# Mutating a minibinder against an ArnR1-like winged helix protein

The target was an ArnR1-like winged helix-turn-helix domain-containing protein, possibly just one domain of it. Its site was a largely hydrophobic surface of helices and loops, with several polar and charged side chains among them.

Target sequence: MVKVITELEKTILLSALILTRGNTKKLFKEDEIVLKFPMRQRKTVRRFVKKLVKEGYLVESSGKNYRLSEEGLKIATRLLHEGGTFV

Starting minibinder, 73 residues: SSEEEFKEALERFMRAIASRLLRELPDDEEIRRKVEELEEKFEEASLEQLVELFFDLLAIYFAYVLKREEEEQ

Predicted structure:
């Protein structure tokens, strides 16, 4: 069963959407997301990137390259268009 | 075009997040000022500029959510 996505997970997933402009074939490095955040938050951000891979919303490739999965794209696009529903 | 639609959706989302932050940050004047300064730049931003502002705003939002969850424990 798919877990409920927390507010923190939503922010990281949405970051991936914005970096890739929704292209599920576009790879990005973990640090392209992580370094957007203040230093003290970066360990937590890295943890959520890995959690999104475990949950199937991101796909890890070699060398800490990532892409949106099709399901991740679907969820992130909904988040972007429904912005006021961040609970 | 799809790029224009993407930019419009992104800006709408960013305005919604900024509005939520301003409502929920009544006693943090420094953070409120930062959010307001970012918001002033949304309308005239190119897509690339808007993406940079998005990450600045999202870092503020992430910190806020993390702090709120810590206080609820």

Every structure, gain, loss and neutral result described here was computed rather than measured.

At the start, the binder's helix 1 laid Phe6, Leu10 and Phe13 against a patch including target Leu14, Ile18 and Leu80. Helix 3 ran Phe54, Phe55, Leu58 and Phe62 from target Ile18 and Ser15 toward Leu8 and Phe37. All mutations were in the binder, and each variant was made from, and compared with, the running best.

## Polar contacts and the surface around target Ser15

Glu48Asp and Ala59Ser, both in helix 3, left computed binding about level. Asp48 formed a salt bridge with target Arg21, which the glutamate had only grazed. Ser59 kept the contact with target Phe37, adding Pro38 and a backbone hydrogen bond to Gln41. The extra contacts brought no clear benefit, and the starting design stayed.

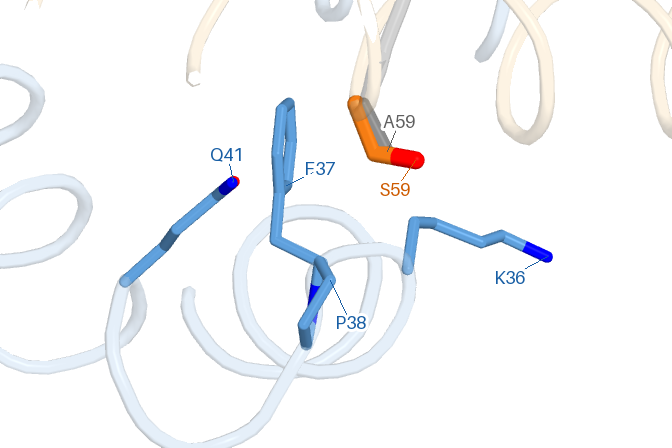
Ala59Ser near target Lys36, Phe37, Pro38 and Gln41, with the old side chain gray, the new one orange and target residues blue. Here and below, any dashes link polar atoms that lie close in one sampled model; the text follows the consensus of the predictions, so the two can differ.

Arg20Leu in helix 1 with Phe54Tyr in helix 3 came out behind in the prediction. Tyr54 kept the ring's packing and added hydrogen bonding to target Ser15. Leu20 rested against target Val87 but gave up arginine's salt bridge to Glu7 and hydrogen bond to the Phe86 backbone. That loss may have outweighed anything the new hydroxyl offered.

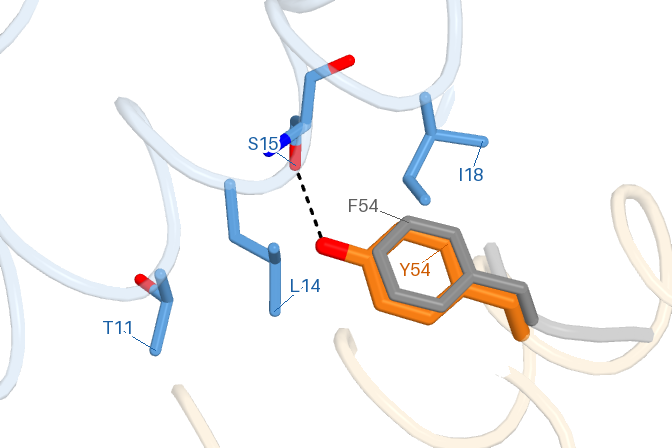
Phe54Tyr beside target Thr11, Leu14, Ser15 and Ile18.

With Phe54Tyr and Glu69Arg, computed binding went up, and this became the running best. Tyr54 hydrogen-bonded to target Ser15 and lay against Leu14, Ile18 and Phe86. Arg69, near the end of helix 3, found no lasting partner, so the tyrosine seemed the likelier contributor, although it was not tested alone. Elsewhere, binder Arg20 and Tyr61 lost their polar links to target Glu7.

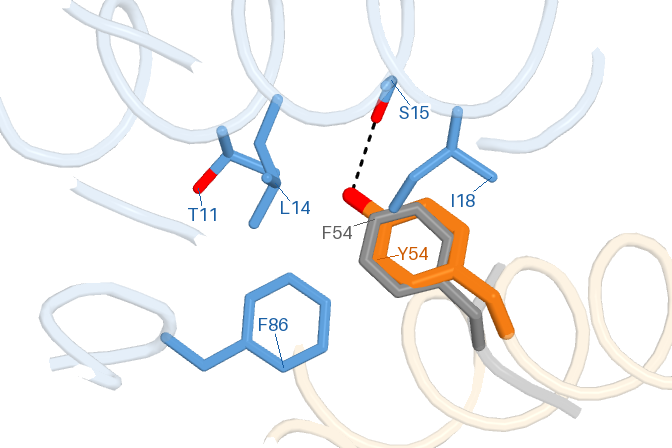
Phe54Tyr among target Leu14, Ser15, Ile18 and Phe86.

Ile17Ala with Ala59Ser made no appreciable difference to the prediction, and neither was kept. On helix 1, alanine still reached target Phe86, while Ser59 only brushed target Lys36 and Pro38, like the alanine before it. Isoleucine's bulk appeared dispensable here.

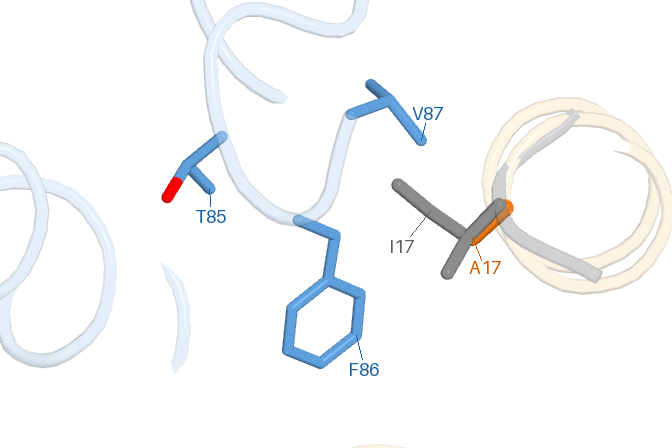
Ile17Ala beside target Thr85, Phe86 and Val87.

## The hydrophobic middle of the interface

The combination of Phe6Leu, Leu10Ile, Phe55Leu and Leu58Pro was strongly disfavored by the calculation. The original residues had covered target Ile18 and Leu80 from helix 1, and Lys36 and Phe37 from helix 3. No reliable bound arrangement emerged for the variant. Proline, which lacks a backbone NH, could have disrupted helix 3, but the other mutations may have shared the blame.

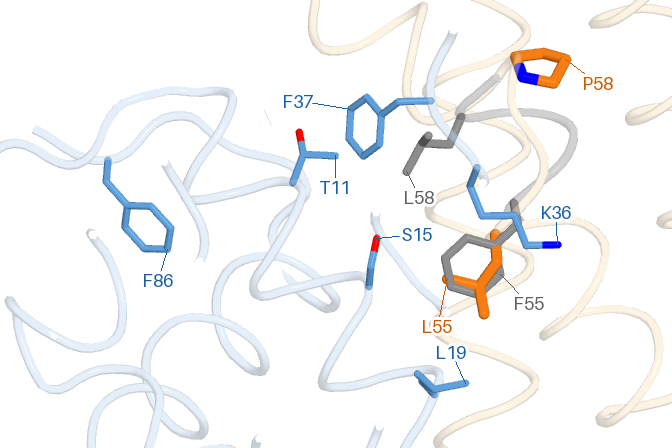
Phe55Leu and Leu58Pro with target Thr11, Ser15, Lys36 and Phe37.

Ile17Ala plus Leu58Trp gave a much poorer predicted binder. Leu58 had sat among target Thr11, Lys36, Phe37 and Phe86, of which tryptophan retained only Thr11 and Phe86. Since Ile17Ala had been tolerated earlier, the likely problem was an indole too bulky for this space.

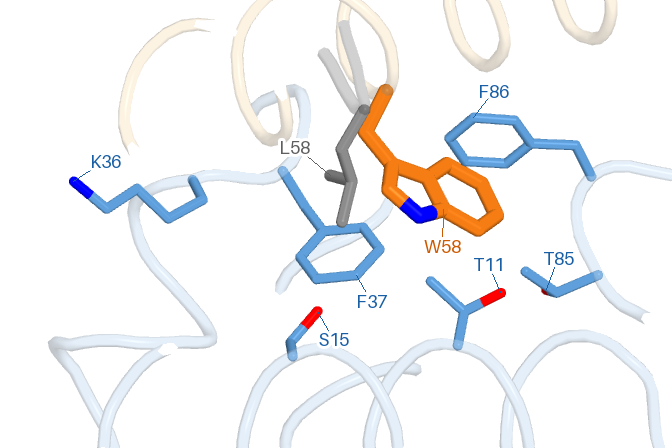
Leu58Trp among target Thr11, Lys36, Phe37 and Phe86.

Leu10Met, Ile17Thr, Glu24Phe and Tyr54Phe together had a negative predicted effect. In helix 1, Met10 kept leucine's partners, Thr17 lost target Phe86, and position 24 stayed out of contact. Phe54 could not hydrogen-bond to target Ser15 and now lay against Ile18 and Leu80. This fitted a useful role for the tyrosine hydroxyl without proving it.

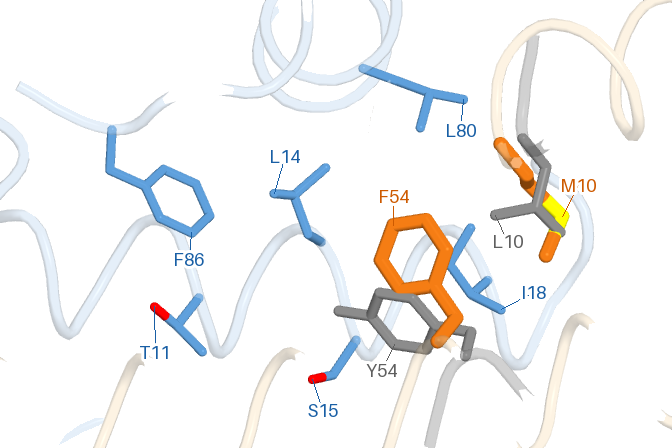
Tyr54Phe and Leu10Met near target Leu14, Ser15, Ile18 and Leu80.

Computed binding went down sharply with Phe13Val and Phe55Asp. Phe13 had covered target Leu14 and Leu80, while Phe55 had lain against target Ser15, Leu19 and Lys36. The variant could not be placed with confidence, so its contacts were unknown. Removing a ring from each contacting helix, and introducing a charge, plausibly cost too much hydrophobic packing.

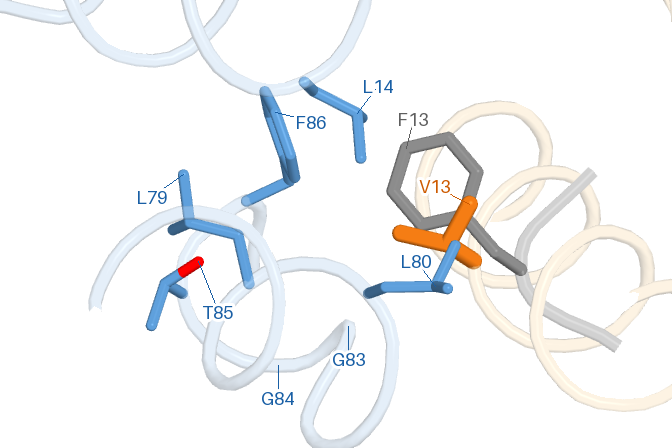
Phe13Val with target Leu14, Leu80, Gly83 and Thr85.

Leu57Phe and Leu58Gln, neighbors in helix 3, came out far behind in the prediction. Phe57 made no persistent contact, where leucine had skimmed target Phe86. Gln58 hydrogen-bonded to target Ser15 and kept Phe37, but lost Thr11, Lys36 and Phe86. Burying an amide means stripping away its water, and the new bond probably did not repay that cost.

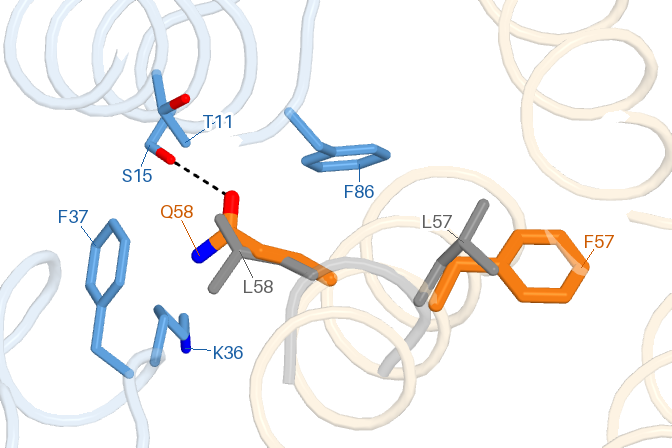
Leu58Gln and Leu57Phe near target Thr11, Ser15, Phe37 and Phe86.

The calculation heavily disfavored Val51Leu, Tyr54Phe, Phe55Arg and Glu70Ala, all in helix 3. Leu51 still met target Ile18, but the hydrogen bond to target Ser15 disappeared, as did Glu70's salt bridge to target Arg40. Arg55 brought a positive charge close to target Lys36, and the binder shifted on the surface. Repulsion and lost polar contacts could both have contributed.

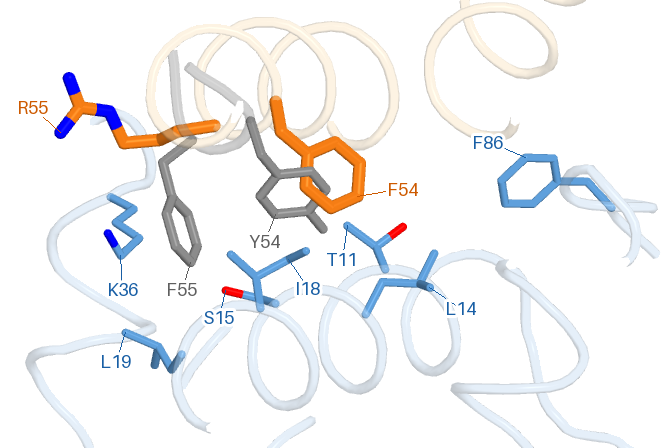
Phe55Arg and Tyr54Phe near target Leu14, Ser15, Ile18 and Lys36.

Another helix 3 variant, Glu48Lys, Phe55Leu, Leu66Ile and Glu70Leu, was a far poorer predicted binder. Its complex was too uncertain to read contacts from. The mutations removed the ring at position 55 and the acid paired with target Arg40, reshaped a side chain touching target Pro38 and Gln41, and put lysine at a position near target Arg21. Any of these might have mattered.

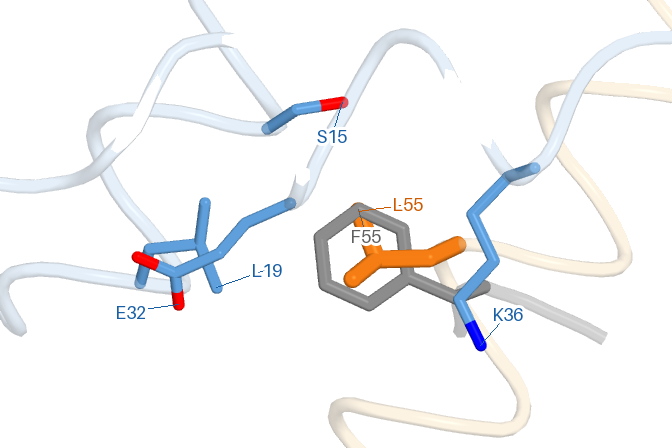
Phe55Leu with target Ser15, Leu19, Glu32 and Lys36.

Arg20Leu with Leu58Met came out ahead in the prediction, and both joined Tyr54 and Arg69 in the running best. Met58 kept only target Thr11 and Phe86, but binder Ala59 gained target Pro38 and Gln41, and binder Phe62 regained target Ile12. Tryptophan had touched the same residues as methionine, so the difference may have been a flexible chain that let helix 3 settle.

Leu20 gave up hydrogen bonds to the backbone of target Thr85 and Phe86. Arginine's salt bridge to target Glu7 was already gone, which perhaps made it cheaper to replace than before.

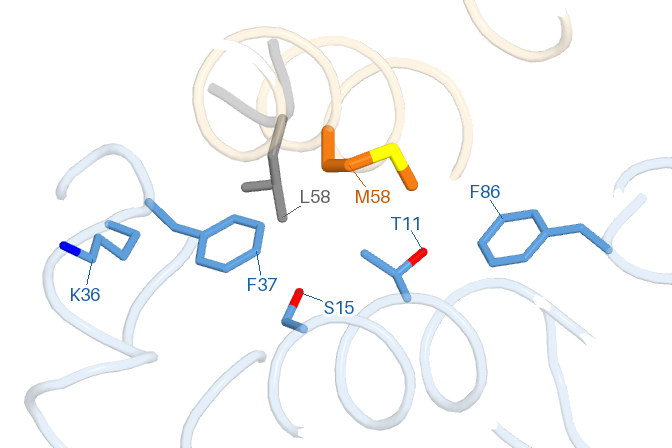
Leu58Met among target Thr11, Lys36, Phe37 and Phe86.

## The aromatic side chains and the surrounding rim

For Phe6Glu, Phe13Leu, Leu20Met and Arg69His, the predicted effect was strongly negative. Glu6 formed a salt bridge with target Arg21 but abandoned the ring's packing against Ile18 and Leu80. Leu13 retained its predecessor's partners, Met20 met target Val87, and His69 made no steady contact. The loss of hydrophobic cover at position 6 was the most evident suspect.

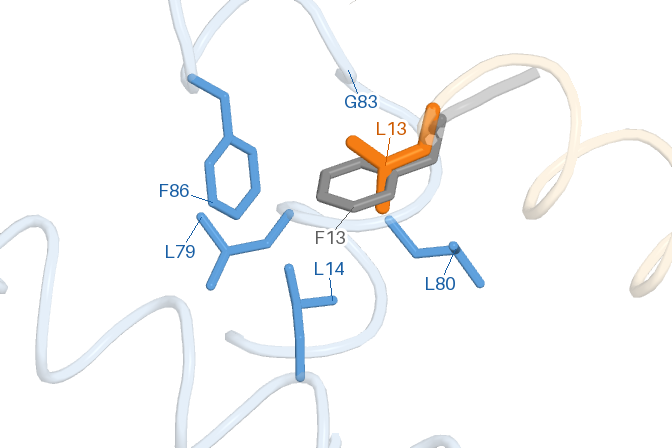
Phe13Leu beside target Leu14, Leu80, Gly83 and Phe86.

Ala9Gly in helix 1 and Phe62His in helix 3 sent computed binding down steeply. Gly9 scarcely reached target Leu80, against which alanine had rested. His62 gained a hydrogen bond to target Thr11 but lost Ile12, Gln41, Thr44 and Val45. A polar ring probably suited this pocket poorly, and glycine may also have loosened helix 1.

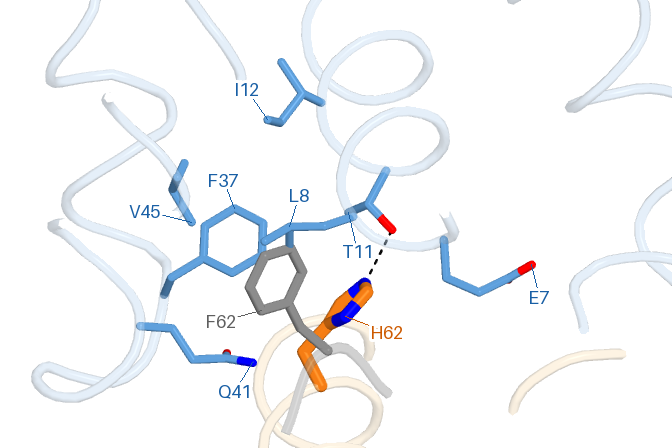
Phe62His among target Leu8, Thr11, Ile12 and Phe37.

Leu20Phe with Ala59Ser was roughly neutral in the calculation and was not carried forward. Phe20 made fuller contact with target Val87, and Ser59 added a hydrogen bond to the backbone of target Lys36. As in the earlier serine variants, the contacts changed without a clear effect on the outcome.

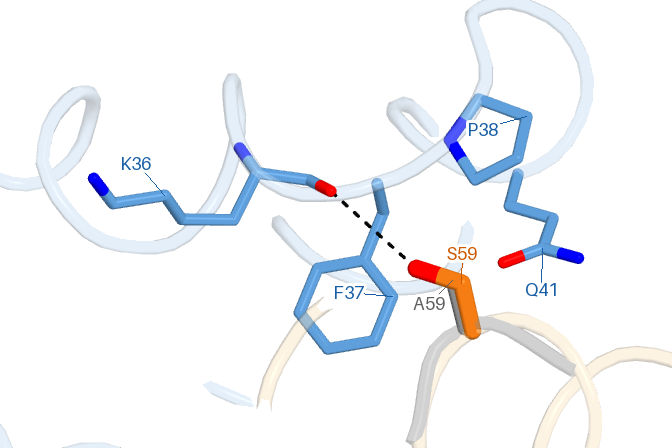
Ala59Ser beside target Lys36, Phe37, Pro38 and Gln41.

Val51Leu, Tyr54Arg, Phe55Trp and Arg69Gln fell far behind in the prediction. No dependable complex was obtained. Arginine replaced a ring that had lain on hydrophobic target Leu14 and Ile18, and tryptophan enlarged the side chain facing target Ser15 and Lys36. Buried charge and crowding were both reasonable guesses.

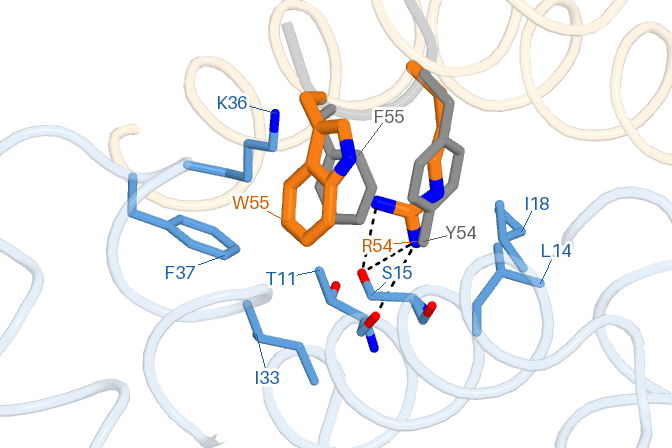
Tyr54Arg and Phe55Trp with target Leu14, Ser15, Ile18 and Lys36.

Pairing Phe55Glu with Met58Val produced a much poorer predicted binder. Glu55 formed a salt bridge with target Lys36 but lost Ser15, while Val58 exchanged target Phe86 for Phe37. The charge pair may have been an inadequate substitute for a ring, and short, branched valine is also less comfortable in a helix than methionine.

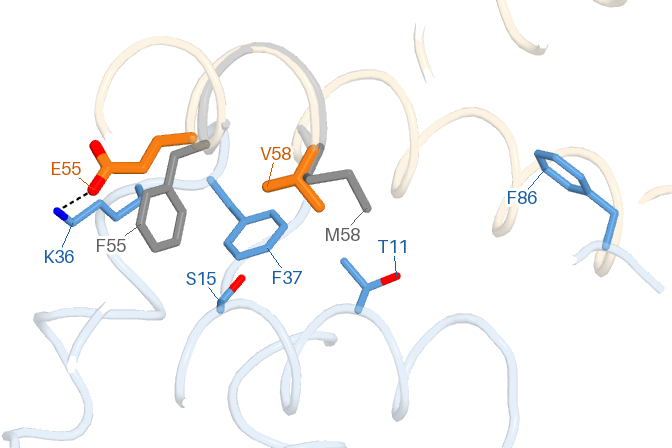
Met58Val and Phe55Glu near target Ser15, Lys36, Phe37 and Phe86.

Glu48Asp, Phe62Val, Ala63Gly and Arg69Trp, spread along helix 3, were favored by the calculation and all kept. Asp48 made a salt bridge with target Arg21. Val62 still touched target Leu8, Thr11, Phe37 and Gln41 but lost Ile12, Thr44 and Val45, and Gly63 remained marginal. Where arginine had hardly engaged, Trp69 packed against target Thr6, Leu8 and Phe48.

Because an earlier variant containing Glu48Asp had been neutral, the tryptophan was a plausible source of the gain, perhaps offsetting the smaller residue at position 62. No variant isolated it.

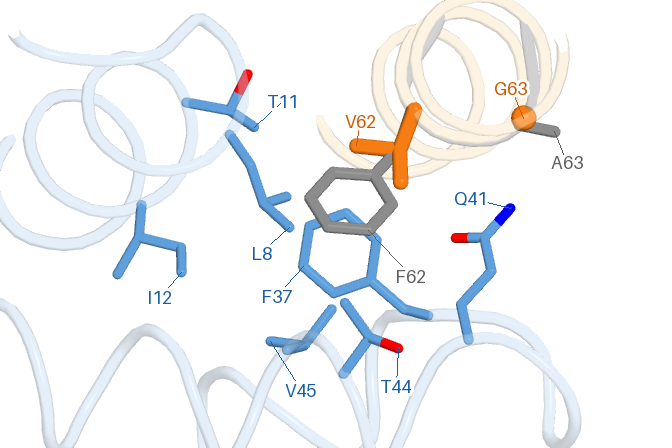
Phe62Val and Ala63Gly near target Leu8, Thr11, Phe37 and Gln41.

## What this target wants from a binder

That last variant was the overall best, and a far better predicted binder than the start. It carried Arg20Leu, Glu48Asp, Phe54Tyr, Leu58Met, Phe62Val, Ala63Gly and Glu69Trp, and its interface was modelled with confidence.

Final sequence: SSEEEFKEALERFMRAIASLLLRELPDDEEIRRKVEELEEKFEEASLDQLVELYFDLMAIYVGYVLKRWEEEQ

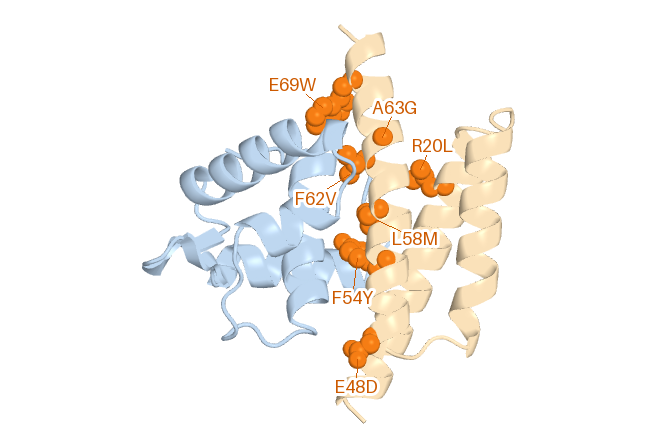
The final complex, with the target pale blue, the binder pale orange and side chains that differ from the start as orange spheres.

The predictions favored a hydrophobic face across helices 1 and 3. On helix 1, that meant keeping Phe6, Leu10 and Phe13 over target Leu14, Ile18, Leu80 and Phe86. On helix 3, they favored tyrosine at 54, combining packing with a hydrogen bond to target Ser15, phenylalanine at 55 against target Lys36, and a medium-sized nonpolar residue, methionine or leucine, at 58. Position 62 accepted phenylalanine, or valine in a design where Trp69 extended the packing to target Phe48. Positions 17, 48 and 59 tolerated modest changes.

The calculations disfavored variants with charge at 6, 54 or 55, polar residues at 58 or 62, or proline, tryptophan or valine at 58. Every variant that replaced Phe55 fell far behind, although each carried other mutations too. Where a new salt bridge or hydrogen bond came at the expense of a central hydrophobic side chain, computed binding went down, so the predictions favored adding polar contacts only where the packing could be kept.